# Side-chain replacements in a minibinder against an aldehyde-activating protein

The binder covers a surface made largely of loops and strands, mixing aromatic, aliphatic and charged side chains, on the aldehyde-activating protein of a Rhodospirillaceae bacterium.

Target sequence: MICQKQLQGKYNALNFVNWKIAGGKMSEIAKGKCLCGRVKYNVKINEEPVYAGLCHCKDCQRYTGTAFASSLMVLKTDIEISGDLKFYGKVTDRGTIMKRGFCPNCGSNVLCKSEGWKKFYVLSAGTLDEPEVYKPSVNIYTRNAQPHALAAGDLRQFEGPMERQK

Starting binder, a helical design of 77 residues: QKAEKAFASSLITLEEFDAMLKRFIERIKKAKSEEEKQRVLEQFKANRDFYAESDEDFKKRFEKAYKEMKEYFEKNQ

Modelled complex:
């Protein structure tokens, strides 16, 4: 047993595999993967992440091939990643390099890292197995937002494949 | 680096930051295991690394909350 009075001591990364929240809810390790399954991760859920948001900037639109990036920042010490990621680096409008990661086999966009925030990864929330884990609280770069990102709920809706309308 | 840190500071108001820090303190007070206390502390320090290093007002608020958390832990073991 680790000494209880060493809160300033080195964190033990092995503990997050068995981690639980006191106070009535069991903490869960969330899982995610790329489309082909070769890149996988386990991540400790933080109830109050430092950032969870939708980024509408053009770089995020191009990286995702969608209207915005659904981004979740996590500490590198809270996540275990297996499989190979490749990264593409680009200087942002803030003057730092964002490296955007993808699975080289299937192309899935899994996570990013920034030279400005070396302790963090930015997860692509669409790779999470359970989508309800992701709770964004902010939209950024809305000046670049595509109109359909704001109107998606107004379109015709089908629970499964499109079917003939009566 | 400096531009990224200034951007992070614009995502949250000082009031929202104070509220978030207060919630972290309450979580450490309610934690029932050393492992949970360490997890909360790591998350609390992540807010320093993300928000507080580029803005003096946020830094002062973080340092005040961090001192409060440490004093509580040392007094209450």
């Amino acid at each position: 047993m680790i000494c209880q009075k060493q809160l300033q001591g080195k964190y033990n990364a092995l503990n997050f595999v068995n981690w639980k929240i006191a106070g009535g809810k069991m903490s869960e390790i969330a899982k995610g993967k790329c489309l082909c399954g070769r890149v996988k991760y386990n991540v400790k859920i933080n109830e109050e992440p430092v950032y969870a948001g939708l980024c509408h900037c053009k770089d995020c639109q191009r990286y995702t091939g969608t209207a915005f990036a659904s981004s979740l920042m996590v500490l590198k010490t809270d996540i275990e990643i297996s499989g190979d990621l490749k990264f593409y680096g680009k200087v942002t409008d803030r003057g730092t390099i964002m490296k955007r990661g993808f699975c080289p086999n299937c192309g899935s966009n899994v996570l990013c890292k920034s030279e400005g925030w070396k302790k963090f990864y930015v997860l692509s929330a669409g790779t999470l197995d359970e989508p309800e884990v992701y709770k964004p609280s902010v939209n950024i770069y809305t000046r670049n937002a595509q109109p359909h990102a704001l109107a998606a709920g107004d379109l015709r809706q089908f629970e499964g494949p499109m079917e003939r309308q009566k | 680096q400096k531009a990224e840190k200034a951007f992070a500071s614009s995502l949250i108001t000082l009031e929202e930051f104070d509220a978030m820090l207060k919630r972290f303190i309450e979580r450490i007070k309610k934690a029932k295991s050393e492992e949970e206390k360490q997890r909360v502390l790591e998350q609390f320090k992540a807010n320093r690394d993300f928000y507080a290093e580029s803005d003096e007002d946020f830094k002062k608020r973080f340092e005040k909350a961090y001192k409060e958390m440490k004093e509580y832990f040392e007094k209450n073991q």

The binder's helix 1 lies against target Arg94, Trp117 and Ile140, helix 2 passes target Glu48, and helix 3 covers target Val50, Leu75 and Phe120. All structures and changes in binding here come from prediction, not experiment. Each mutant is built on, and compared with, the baseline, meaning the best design so far.

## Helix 3 and the surface around target Trp19

The E35F mutant ranks far higher than the starting design. Binder Glu35, in helix 3, has no stable partner, whereas phenylalanine rests against target Trp19, Ala22, Gly23 and Gly24, and the binder shifts position. A tryptophan beside such small residues offers a largely nonpolar surface, which probably suits a ring better than a carboxylate. E35F enters the baseline.

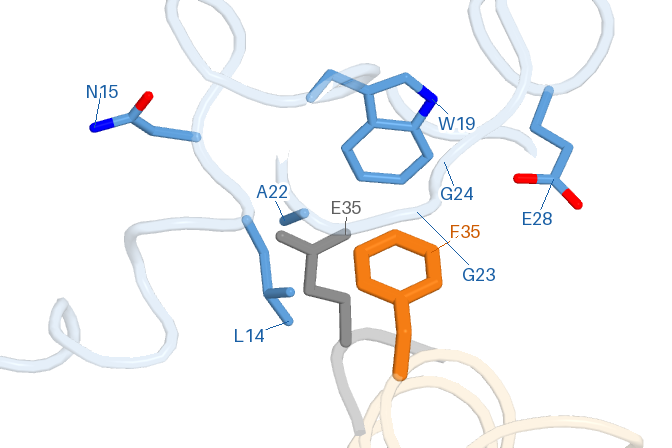
E35F beside target Trp19, Ala22, Gly23 and Gly24, with the old side chain gray, the new one orange and target residues blue. In every panel, a dashed line is a polar contact in that particular model; the text goes by what most predictions agree on, which may be fewer bonds.

Together, F35I and A46I rank lower than the baseline. Binder Ile35 reaches only target Ala22, while Ile46, further along helix 3, meets target Leu75 and Phe120 as alanine does. Binder Asp49 also loses its salt bridge to target Lys119, though new contacts form elsewhere. Poorer coverage of the tryptophan patch is a plausible cause, but either replacement could contribute.

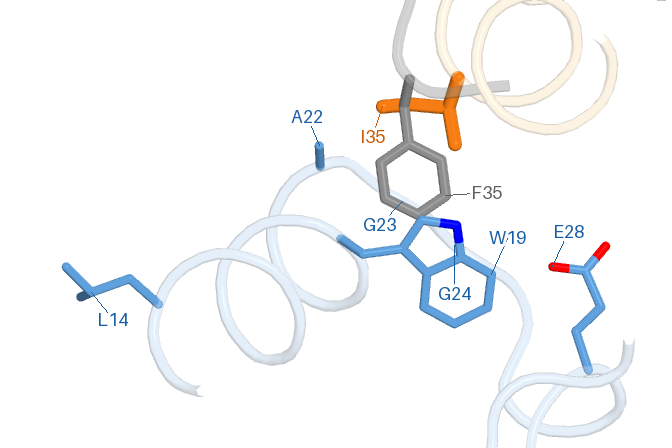
F35I with target Trp19, Ala22, Gly23 and Gly24.

Pairing F35E with A52G also lowers the rank. Binder Glu35 only grazes target Asn18, and the binder moves. Position 52 has no lasting target contact with either side chain, although glycine could destabilize helix 3 on top of the lost packing.

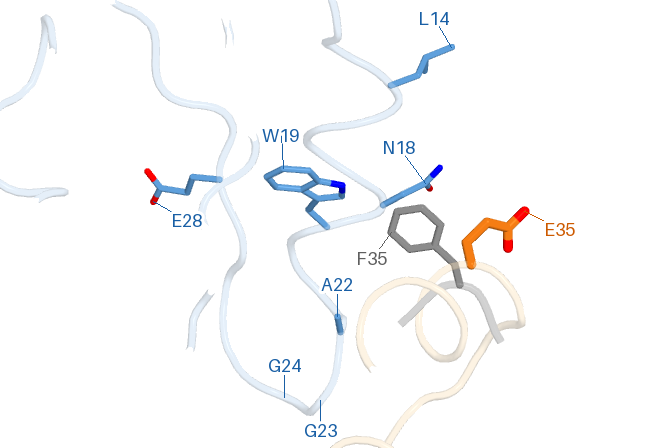
F35E near target Asn18, Trp19 and Ala22.

The mutant carrying F35E and F58K ranks lower. Packing on the target's Trp19 patch disappears, the binder shifts, and its Phe7 leaves target Trp117. Neither residue at position 58, in helix 4, engages the target, so any effect there is presumably indirect.

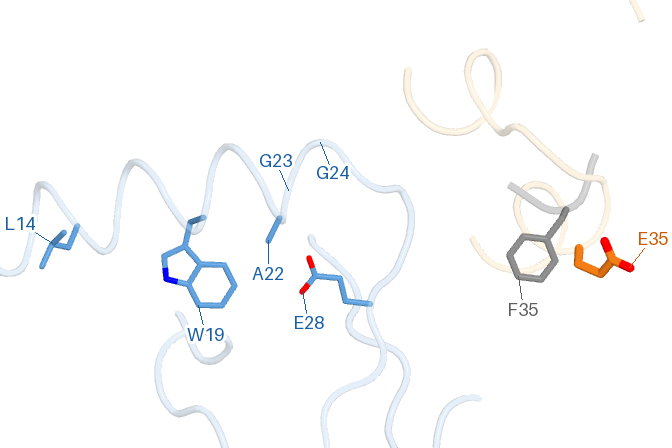
F35E alongside target Trp19, Ala22 and Glu28.

With F35E and Q43I, the design ranks below the baseline. Binder Ile43, in helix 3, keeps glutamine's contact with target Asn46, but Glu35 finds no partner and the binder again settles differently. These glutamate mutants are all consistent with E35F alone, and Phe35 stays.

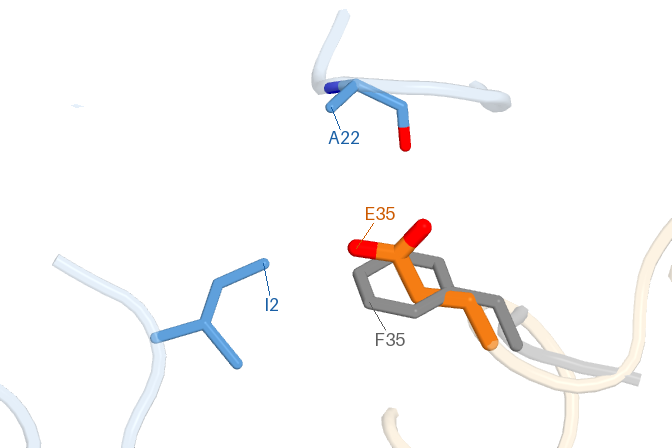
F35E near target Ile2 and Ala22, with the old binder laid onto the new pose.

## Helices 2 and 3, from target Glu48 to Trp19

N47M leaves the rank about level. Binder Asn47, in helix 3, just brushes target Val50, while methionine lies against both Glu48 and Val50. Binder Arg48 also comes near the like charge of target Lys119, which may offset the added packing. The baseline keeps asparagine.

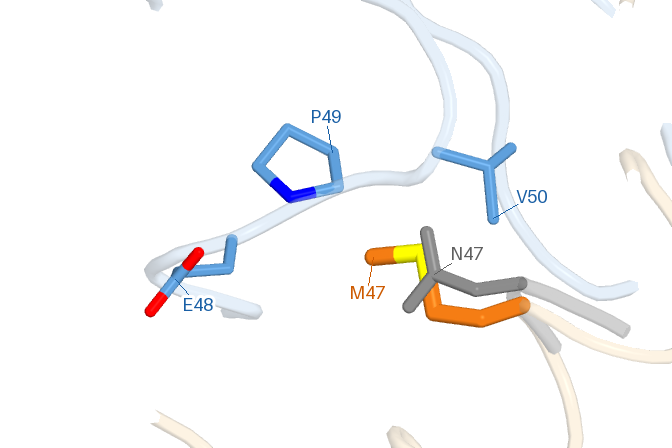
N47M beside target Glu48, Pro49 and Val50.

F17L and M20R, both in helix 2, together rank higher. Binder Met20 scarcely reaches target Glu48; arginine lies along it, forms a salt bridge with it and hydrogen-bonds to the backbone of target Pro49. Binder Arg27, Gln43 and Asn47 also gain contacts with this acidic loop. Position 17 stays off the target, so arginine is the likelier contributor, though it is not tested alone. Both replacements are carried forward.

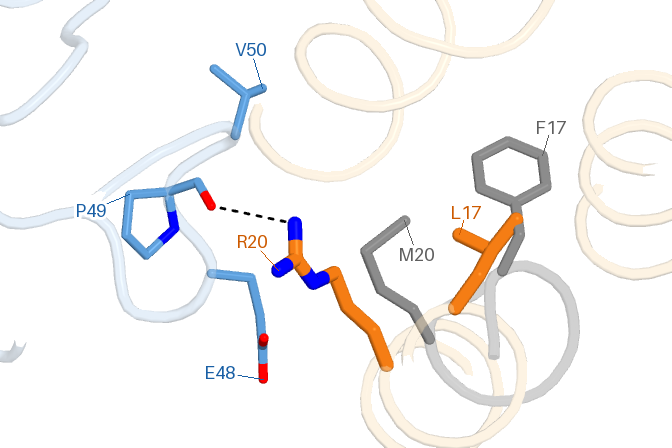
M20R and F17L with target Glu48, Pro49 and Val50.

The F35L mutant ranks about the same as this new baseline. Leucine still covers target Trp19, Ala22 and Gly23, giving up only Gly24. This suggests that the patch needs a hydrophobic side chain able to reach the tryptophan, not necessarily an aromatic one. Binder Phe35 remains.

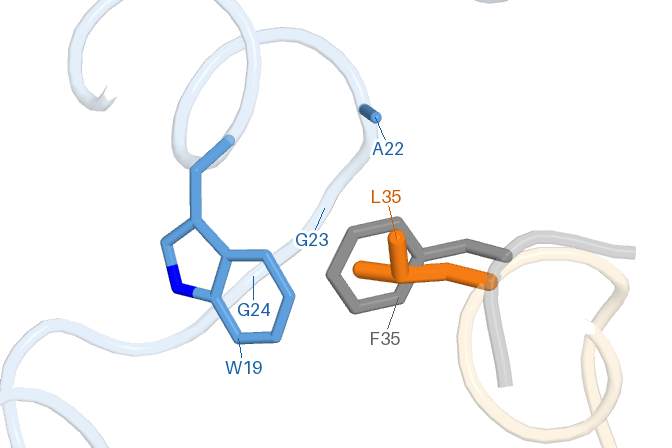
F35L against target Trp19, Ala22, Gly23 and Gly24.

Combining R20L with R39Y sends the rank far lower. Binder Leu20 still touches target Glu48 but cannot make arginine's polar bonds. In helix 3, Tyr39 keeps a hydrogen bond to the backbone of target Ile45, yet trades contact with target Lys44 and a salt bridge to Asp78 for packing against Trp19 and Glu28. The new packing apparently cannot make up for the lost charge pairs, whose separate costs are unknown.

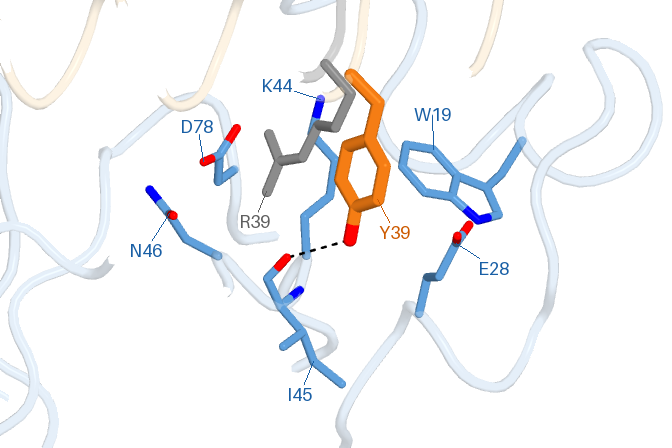
R39Y among target Trp19, Glu28, Lys44, Ile45 and Asp78.

## The binder's amino end and target Arg94

Q1N ranks higher and joins the baseline. Binder Gln1, just ahead of helix 1, has no persistent contact, and the shorter asparagine only skims target Arg94 and Thr96. Such faint contacts do not explain the gain.

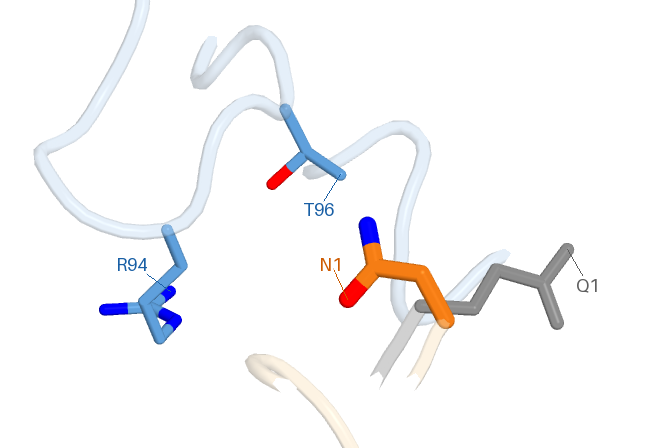
Q1N near target Arg94 and Thr96.

For F7M, in helix 1, the rank is lower. Methionine retains phenylalanine's contacts with target Arg94 and Trp117 but misses Ile140. Nearby, binder Glu4 loses its salt bridge to target Arg94 and its hydrogen bond to Trp117. The rigid ring may both fill this site and keep its polar neighbours aligned, and it is retained.

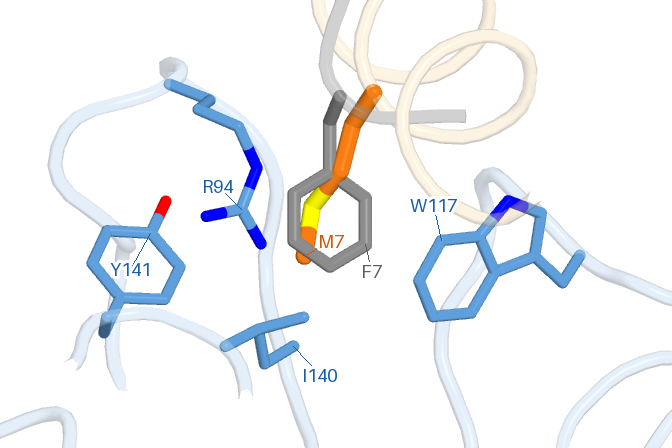
F7M with target Arg94, Trp117, Ile140 and Tyr141.

## Around target Leu75 and Asp78

The A46Y mutant ranks lower. Tyrosine, like alanine, touches target Leu75 and gains no other partner, while binder Asp49 loses its salt bridge to target Lys119. That bridge is also absent in the mutant containing A46I, so extra bulk here may disturb the next turn of helix 3.

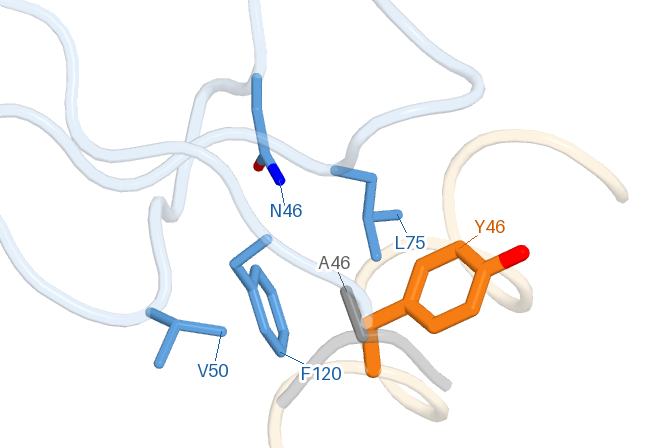
A46Y beside target Asn46, Val50, Leu75 and Phe120.

R20H with R39E ranks far below the baseline. Binder His20 offers only a hydrogen bond to target Glu48. Binder Glu39 forms a salt bridge with target Lys44, as binder Glu42 now does, but loses arginine's links to target Trp19, Ile45 and Asp78. The new charge pairs seem a poor substitute for the reach and hydrogen bonding of the arginines, both of which stay.

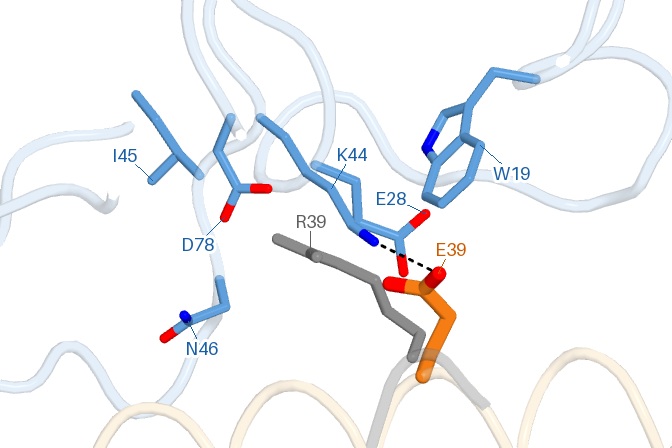
R39E among target Trp19, Lys44, Ile45 and Asp78.

## Charged side chains at target Arg94, Glu47 and Lys119

A mutant with E4Q and R27E ranks far lower. In helix 1, Gln4 still hydrogen-bonds to target Arg94, but lacks glutamate's salt bridge there and its hydrogen bonds to target Thr96 and Trp117. In helix 2, Arg27 pairs with target Glu47, whereas Glu27 makes no regular contact and may be repelled. Each replacement removes a complementary charge, so either or both could account for the drop.

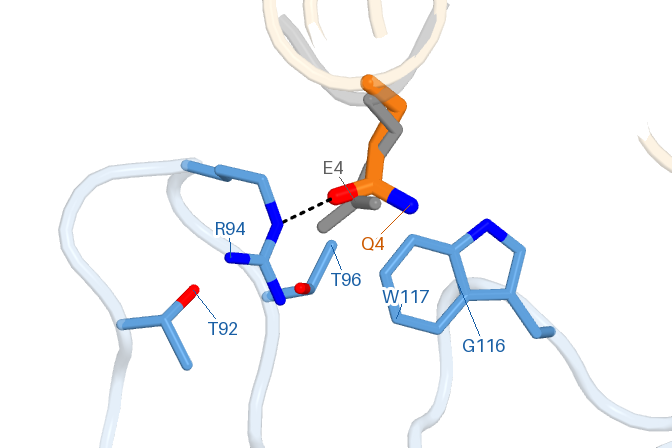
E4Q with target Arg94, Thr96 and Trp117.

R23E plus D49T gives a lower rank. Binder Arg23, in helix 2, forms a salt bridge with target Glu48, which Glu23 hardly reaches. In helix 3, Thr49 exchanges aspartate's bridge to target Lys119 for contact with Phe120. Lost charge pairing is again a likely reason, though it cannot be assigned to one site.

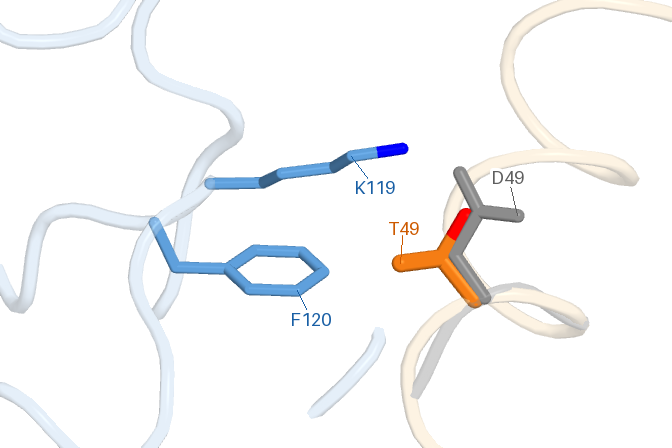
D49T next to target Lys119 and Phe120.

## Helix 1 at target Tyr51 and Ile140

L11D ranks far lower than the baseline. Binder Leu11 nestles against target Tyr51 and Ile140, while aspartate makes only glancing contact with Ile140. The binder shifts: its Ala3 and Glu4 lose their packing on target Arg94, the salt bridge there breaks, and Ala3 meets target Tyr141 instead. Placing a charge on this nonpolar surface probably costs too much in lost hydration.

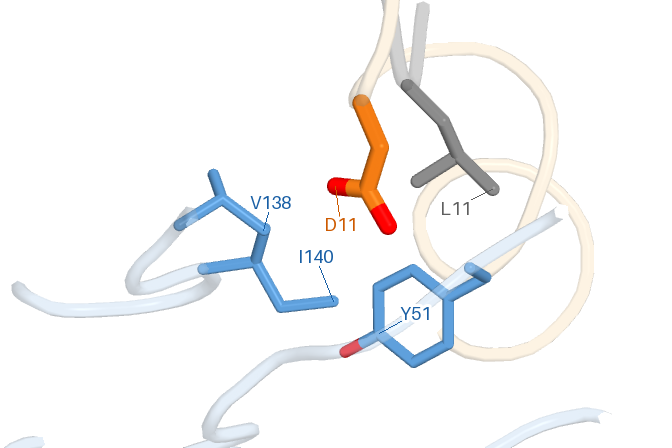
L11D near target Tyr51, Val138 and Ile140.

## The whole interface

The best design overall carries Q1N, F17L, M20R and E35F. It ranks far higher than the start, and its interface is predicted with confidence.

Final sequence: NKAEKAFASSLITLEELDARLKRFIERIKKAKSEFEKQRVLEQFKANRDFYAESDEDFKKRFEKAYKEMKEYFEKNQ

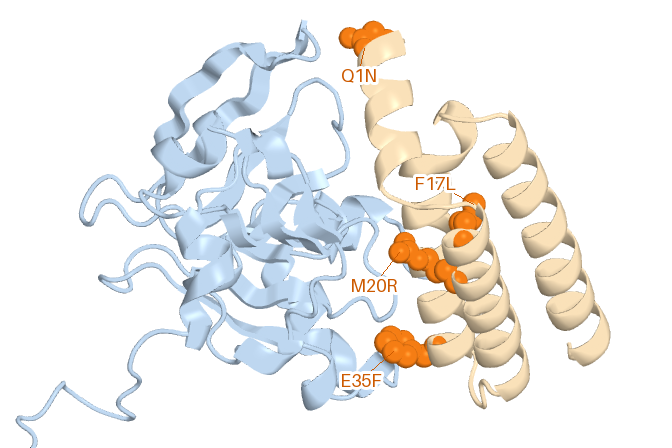
The whole final complex, with the target pale blue, the binder pale orange and side chains that differ from the start as orange spheres.

The predictions favor hydrophobic anchors flanking a positively charged middle. Binder position 35 wants phenylalanine or leucine on the target's Trp19 patch, and helix 1 wants an aromatic Phe7 and a nonpolar Leu11 around target Ile140. Binder Phe50 and Tyr51 also lie in the interface near target Val50, though neither is varied.

Facing target Glu47 and Glu48, the preferred design places arginines at binder positions 20, 23 and 27, with another at 39 reaching target Asp78. Acidic binder residues at 4 and 49 pair with target Arg94 and Lys119. This evidence comes from paired replacements, so it supports the charge pattern more firmly than any single bridge. A small residue at position 46 is also favored, as is asparagine at position 1, for reasons that remain unclear.

For stronger predicted binding, avoid carboxylates on the nonpolar patches, bulk at position 46, and replacements that neutralize or reverse the matched charges.